Student: The target is an archaeal nucleoside 2-deoxyribosyltransferase, with this sequence: MGKIRKIYVAGPLCTEENRKFLEKIDKICKEFGFDTFLPHKDAGLYKELKDIDRISKRDVEELYICDAMIGVLNGICVGAGTAWEMGYAQALGKKVVGLKTDRKINESISDISAVIAGAVKIVESIDELKKELEQLKEVMD

The starting design is an 87-residue minibinder: SEEEYLEKLMKLSKKSKRAAGIVFMFLFGLEQYKEGKIKEEFDREFVEEFLEAVKKYVKENYENLTEEDKEALKEIIEVLEEIIKSS

Structure prediction before any mutation:
Amino acid sequence: MGKIRKIYVAGPLCTEENRKFLEKIDKICKEFGFDTFLPHKDAGLYKELKDIDRISKRDVEELYICDAMIGVLNGICVGAGTAWEMGYAQALGKKVVGLKTDRKINESISDISAVIAGAVKIVESIDELKKELEQLKEVMD
Amino acid sequence: SEEEYLEKLMKLSKKSKRAAGIVFMFLFGLEQYKEGKIKEEFDREFVEEFLEAVKKYVKENYENLTEEDKEALKEIIEVLEEIIKSS
Repeated sequence: MGKIRKIYVAGPLCTEENRKFLEKIDKICKEFGFDTFLPHKDAGLYKELKDIDRISKRDVEELYICDAMIGVLNGICVGAGTAWEMGYAQALGKKVVGLKTDRKINESISDISAVIAGAVKIVESIDELKKELEQLKEVMD
Repeated sequence: SEEEYLEKLMKLSKKSKRAAGIVFMFLFGLEQYKEGKIKEEFDREFVEEFLEAVKKYVKENYENLTEEDKEALKEIIEVLEEIIKSS
């Protein structure tokens, strides 16, 4: 069984609040002893539709290196970049955990977003995320 | 039709976790190109590039794929090929 040492942390990046939340999750992972990759700190905020191939190559390389992924799913619907990254990690057989701490009345989860929710484990609080990190830590070194 | 192909892909996504990942990549990649637009037709260039990526993925990861993975991925490739033919 492979050891889990590095976690890819992804989610919405459009607002300062979004970016700070991801930094909080990144810090929690580091406090548990994991290395991390945090795209907006380590790779920039560069996600343009016409540059999808460039972003894909970099995301592919970092996701290939990471042992697990945490995808933040807050918002009205799953961000396309985050969902793509979760799909790739899932295709590689990595451990994928979704984190959704918000709730929206009349939240529009498309059929695609509902399929993601059925296919990956989604935790709804930071406390639940810490429980997942503890389980992942048990397979570390 | 587009809805028919999407239904097929969603059913295939339930056959294995790896197949689900490939379908998620396709659907959300497509949606990113259509952000802010009415969902209409598949972008032929995107589907062609994605198909080649799936074939490469299958070749490079073949020994790690379960039989369920292989079967589902074969069917996904066939759906993508049908989409290209019809567009």

Where does it sit on the target?

Tutor: On a mostly helical, largely nonpolar patch that includes the target's Ala80, Trp84, Gly87, Tyr88, Ala91 and Val115. All the structures and outcomes we discuss are computed, not measured.

Student: The first mutant changes tyrosine 57 to methionine and asparagine 61 to isoleucine, in the binder's third helix. Tyr57 lies against the target's Ala91 and hydrogen-bonds to its backbone, while Asn61 has no lasting contact. What happens?

Tutor: It is a much better predicted binder and becomes the incumbent, the design that further changes build on. Met57 rests against the target's Tyr88, Ala91 and Leu92, and Ile61 brushes Ala91 and Leu92. The binder's Arg18 also gains a hydrogen bond to the target's Leu92 backbone. Nonpolar side chains probably suit this surface, though neither change can be credited alone.

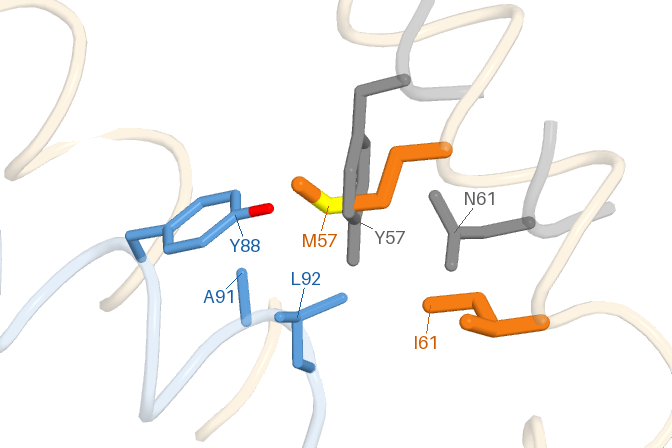
Tyrosine 57 to methionine and asparagine 61 to isoleucine, with old side chains gray, new ones orange, and the target's Tyr88, Ala91 and Leu92 blue. Here and below, any dashes link polar atoms that lie close in one sampled model; some don't hold up in repeat predictions, and the text doesn't count them.

Student: In the binder's second helix, Arg18 touches the target's Ala91 and hydrogen-bonds to the backbone there and at Leu92. What about arginine 18 to valine?

Tutor: That gives a much poorer predicted binder, with no reliable placement on the target. Valine's short side chain cannot donate hydrogen bonds, so an anchor is probably lost.

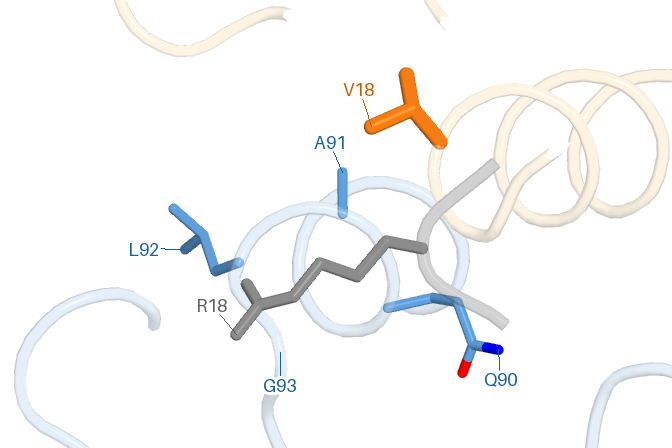
Arginine 18 to valine, near the target's Gln90, Ala91 and Leu92.

Student: And phenylalanine 28 to leucine, in the same helix? The ring lies against the target's Ala80, Ala83, Trp84 and Ile112.

Tutor: This mutant is a far poorer predicted binder, and its position is uncertain. Leucine is also nonpolar, which suggests that the ring's size and flat shape matter.

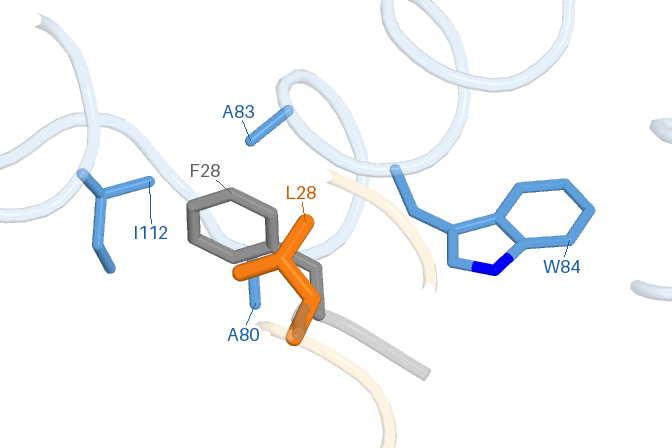
Phenylalanine 28 to leucine, beside the target's Ala80, Ala83, Trp84 and Ile112.

Student: Next come methionine 25 to alanine and glutamate 31 to methionine, both in the second helix. Met25 contacts the target's Trp84, Gly87 and Tyr88, with a backbone hydrogen bond to Trp84, and Glu31 grazes the target's Ala80.

Tutor: Together they make a much poorer predicted binder. Ala25 keeps the same neighbours, but Met31 finds no steady partner. The binder shifts, and its Met10 and Lys17 lose the target's Val115 and Gln90, respectively. Alanine may leave too much space unfilled, although either change could be responsible.

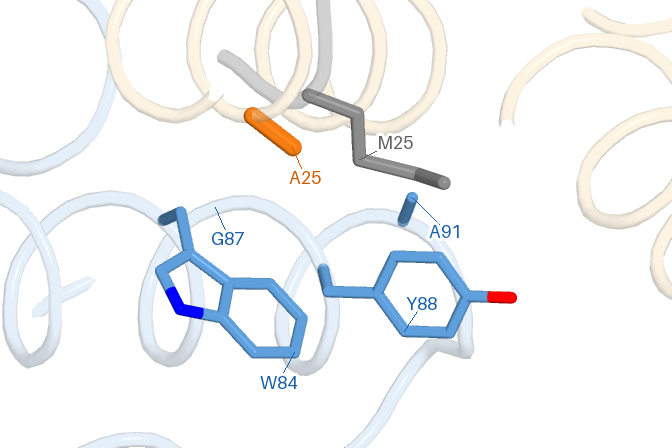
Methionine 25 to alanine, with the target's Trp84, Gly87 and Tyr88.

Student: The binder's Gly21, also in the second helix, skims the target's Gly87, Tyr88, Gln90 and Ala91. How does glycine 21 to serine fare?

Tutor: It is a far poorer predicted binder, without a dependable bound arrangement. The helices probably approach too closely here to admit even a small side chain.

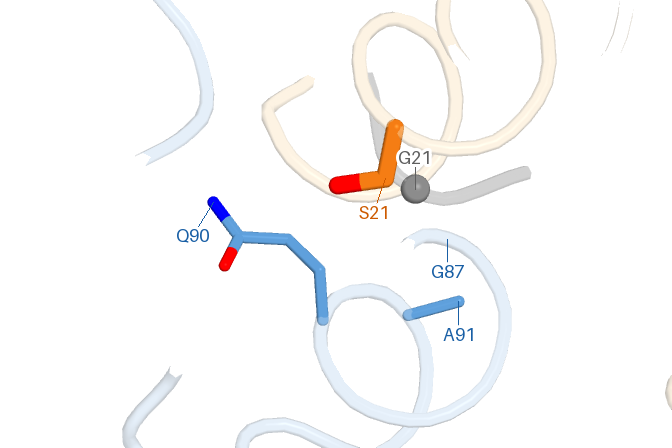
Glycine 21 to serine, facing the target's Gly87, Gln90 and Ala91.

Student: What about lysine 17 to glutamate with methionine 25 to proline? In that same helix, Lys17 leans on the target's Gln90, and Met25 on its Trp84, Gly87 and Tyr88.

Tutor: The result is a much poorer predicted binder whose contacts cannot be trusted. Proline lacks the backbone hydrogen a helix needs and may distort it, but the charge reversal could also contribute.

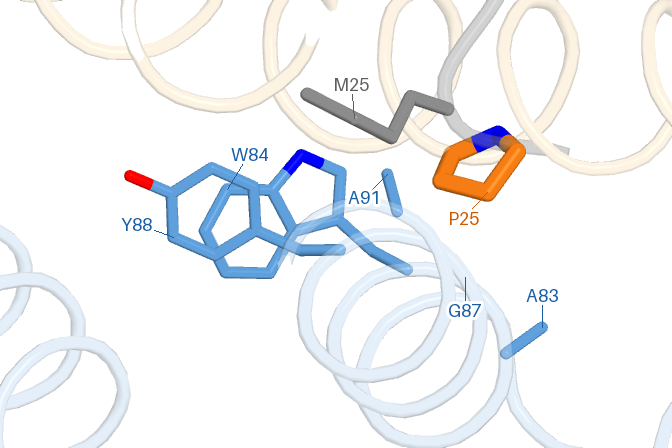
Methionine 25 to proline, near the target's Trp84, Gly87 and Tyr88.

Student: Another mutant pairs phenylalanine 24 to asparagine with methionine 25 to arginine. Met25 has those same partners, and its neighbour Phe24 covers the target's Gly87, Val115, Ile116 and Ala119.

Tutor: It is a far poorer predicted binder, with no convincing fit. Burying polar or charged groups against this nonpolar surface is probably costly, though the two effects cannot be separated.

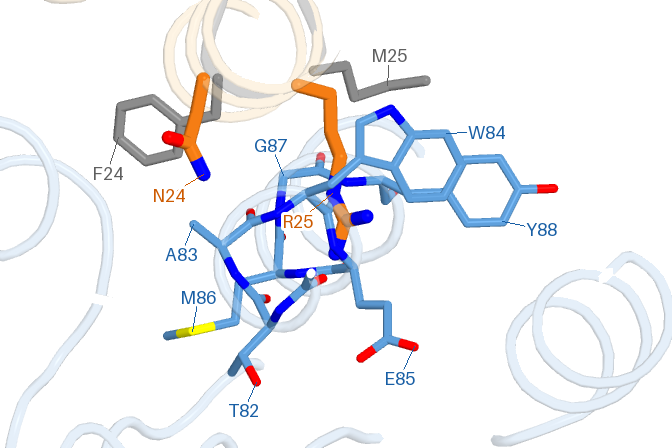
Phenylalanine 24 to asparagine and methionine 25 to arginine, laid onto the incumbent's pose near the target's Ala83, Trp84, Gly87 and Tyr88.

Student: Ser13, in the binder's first helix, makes no regular contact with the target. What does serine 13 to alanine do?

Tutor: It yields a better predicted binder, the new incumbent. Ala13 also stays clear of the target, while the binder's Phe28 picks up the target's Ile116. No direct contact at position 13 explains the gain; alanine favors helices and may steady the fold.

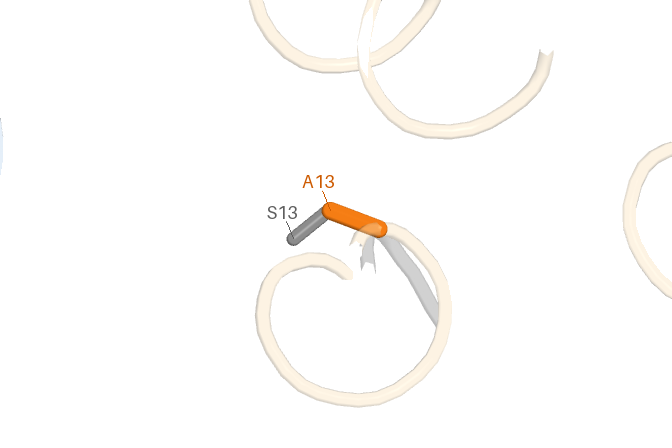
Serine 13 to alanine, with no target residue close enough to draw.

Student: And glycine 21 to leucine, where the binder skims the target around Gly87 and Ala91?

Tutor: A much poorer predicted binder results, and it cannot be placed with confidence. As with serine, lack of room is the likely cause.

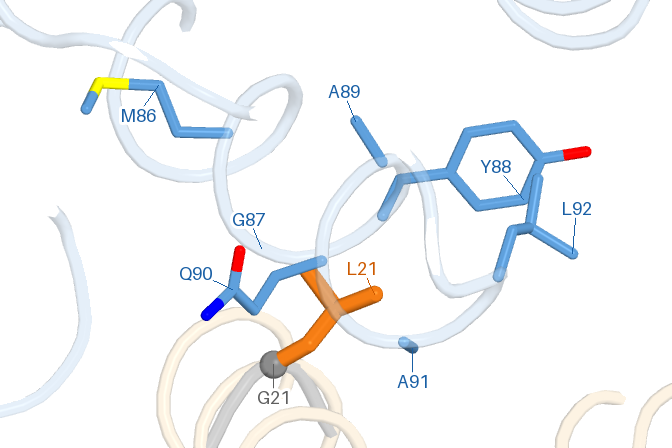
Glycine 21 to leucine, laid onto the incumbent's pose beside the target's Gly87, Tyr88, Gln90 and Ala91.

Student: What of methionine 25 to valine with methionine 57 to valine? The former meets the target's Trp84, Gly87 and Tyr88, the latter its Tyr88, Ala91 and Leu92.

Tutor: This is a far poorer predicted binder, with no clear position on the target. Short, branched valine probably lacks methionine's reach and suits helices less well, but we cannot tell which position matters more.

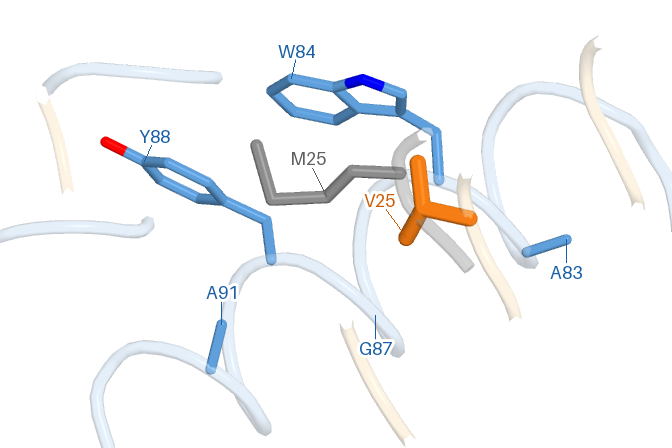
Methionine 25 to valine, beside the target's Trp84, Gly87 and Tyr88.

Student: Ala53, in the binder's third helix, has no steady partner on the target. How about alanine 53 to leucine?

Tutor: It is about as good a predicted binder as the incumbent, which stays. Leu53 just reaches the target's Trp84, apparently too lightly to matter.

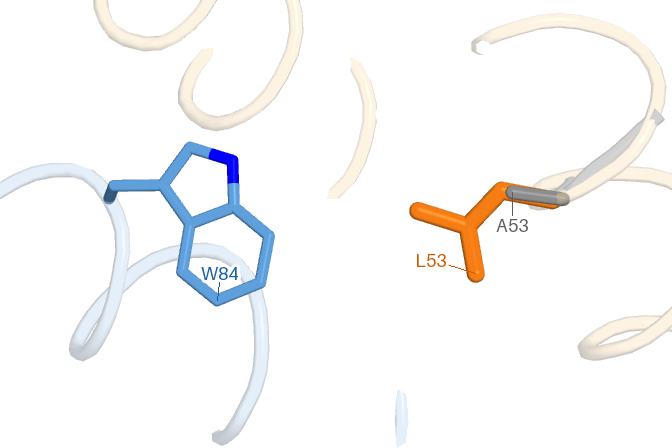
Alanine 53 to leucine, near the target's Trp84.

Student: Then phenylalanine 24 to isoleucine, replacing the ring that covers the target's Gly87, Val115, Ile116 and Ala119?

Tutor: That mutant is a better predicted binder and takes over as incumbent. Ile24 keeps the target's Gly87, Val115 and Ile116 but not Ala119, and the binder's Lys17 loses the target's Gln90. These losses don't explain an improvement. Perhaps a more compact side chain, still nonpolar, sits more comfortably.

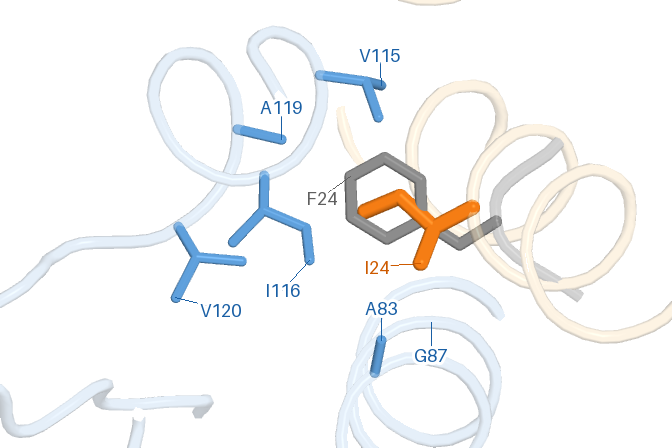
Phenylalanine 24 to isoleucine, among the target's Gly87, Val115, Ile116 and Ala119.

Student: The binder's Ile22, in the second helix, rests on the target's Ala91. What follows from isoleucine 22 to valine?

Tutor: It is neither a clearly better nor a clearly poorer predicted binder, so isoleucine stays. Val22 only brushes the target's Gly87 and Ala91, suggesting that the extra carbon contributes little.

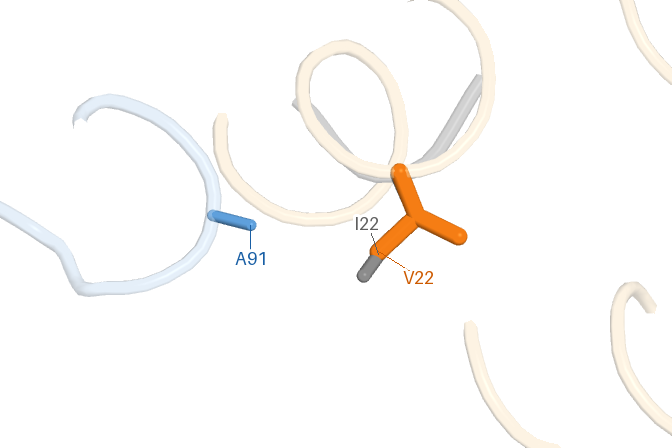
Isoleucine 22 to valine, next to the target's Ala91.

Student: Further along that helix, Gly29 lightly touches the target's Trp84. What about glycine 29 to valine?

Tutor: It makes a poorer predicted binder. Val29 reaches the target's Ile52, and the binder's Ile24, Leu27 and Phe28 gain the target's Ala83, Asp111 and Gly81, respectively. However, Phe28 loses the target's Ile116, and the binder's Gln32 loses its partner Ala80. The added bulk may nudge the helix into a less favorable seat despite the new contacts.

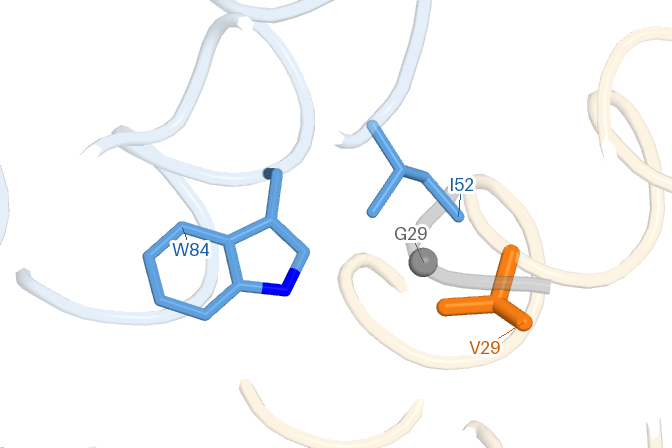
Glycine 29 to valine, with the target's Ile52 and Trp84.

Student: Now glutamine 32 to methionine comes with alanine 53 to leucine. Gln32, in the binder's second helix, touches the target's Ala80, while Ala53 has no lasting contact.

Tutor: The pair gives a better predicted binder, and both changes enter the incumbent. Met32 nestles against the target's Ile55, Ala80, Gly81 and Trp84. Leu53 grazes that tryptophan, and the binder's Met57 loses the target's Ala91. Since Leu53 alone makes little difference in an earlier design, methionine's broader nonpolar contact is the likelier cause, though the two may cooperate.

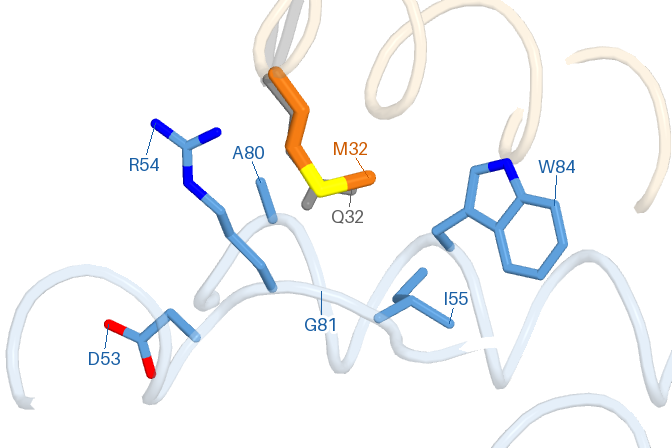
Glutamine 32 to methionine, beside the target's Ile55, Ala80, Gly81 and Trp84.

Student: And isoleucine 61 to methionine, where the binder's third helix brushes the target's Ala91 and Leu92?

Tutor: It is a comparable predicted binder, so the incumbent stands. Met61 lies more fully against the same residues, but extra contact here seems to add little.

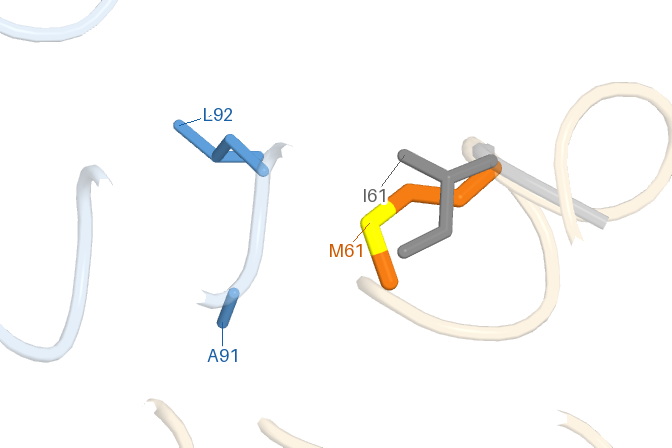
Isoleucine 61 to methionine, near the target's Ala91 and Leu92.

Student: Which design is best overall?

Tutor: The one carrying serine 13 to alanine, phenylalanine 24 to isoleucine, glutamine 32 to methionine, alanine 53 to leucine, tyrosine 57 to methionine and asparagine 61 to isoleucine. It is a much better predicted binder than the starting design, with a confidently modelled interface. Its sequence is: SEEEYLEKLMKLAKKSKRAAGIVIMFLFGLEMYKEGKIKEEFDREFVEEFLELVKKMVKEIYENLTEEDKEALKEIIEVLEEIIKSS

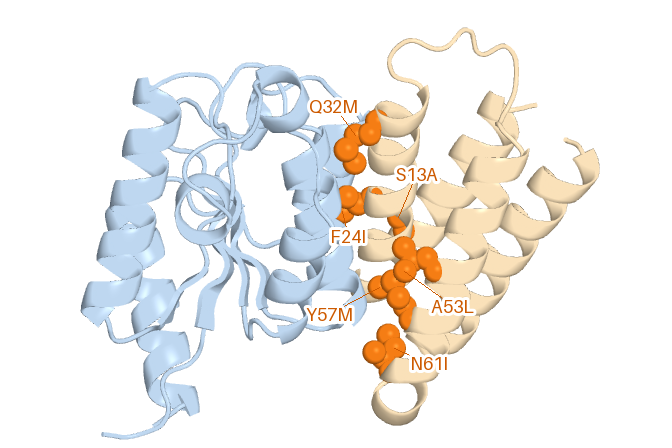
The final complex, with the target pale blue, the binder pale orange and side chains that differ from the start as orange spheres.

Student: So what does this target want from a binder?

Tutor: The predictions favor a closely fitting, nonpolar face on the binder's second helix. That means isoleucine at 24 against the target's Val115 and Ile116, a long methionine at 25 across its Trp84 and Tyr88, an aromatic ring at 28 over its Ala80 and Ala83, and methionine at 32 reaching its Ile55. They also favor arginine at 18, bonding to the target's backbone at Ala91 and Leu92, and methionine at 57 beside its Tyr88. The evidence for positions 25, 32 and 57 comes from paired changes, so it is less certain. Alanine at 13 seems to help indirectly, while 22, 53 and 61 tolerate modest nonpolar swaps.

The predictions argue against replacing the binder's glycine at 29 and especially at 21, and against trading away Arg18 or the ring at 28. Polar or charged side chains at 24 and 25, and short ones or proline at 25, are probably best avoided too.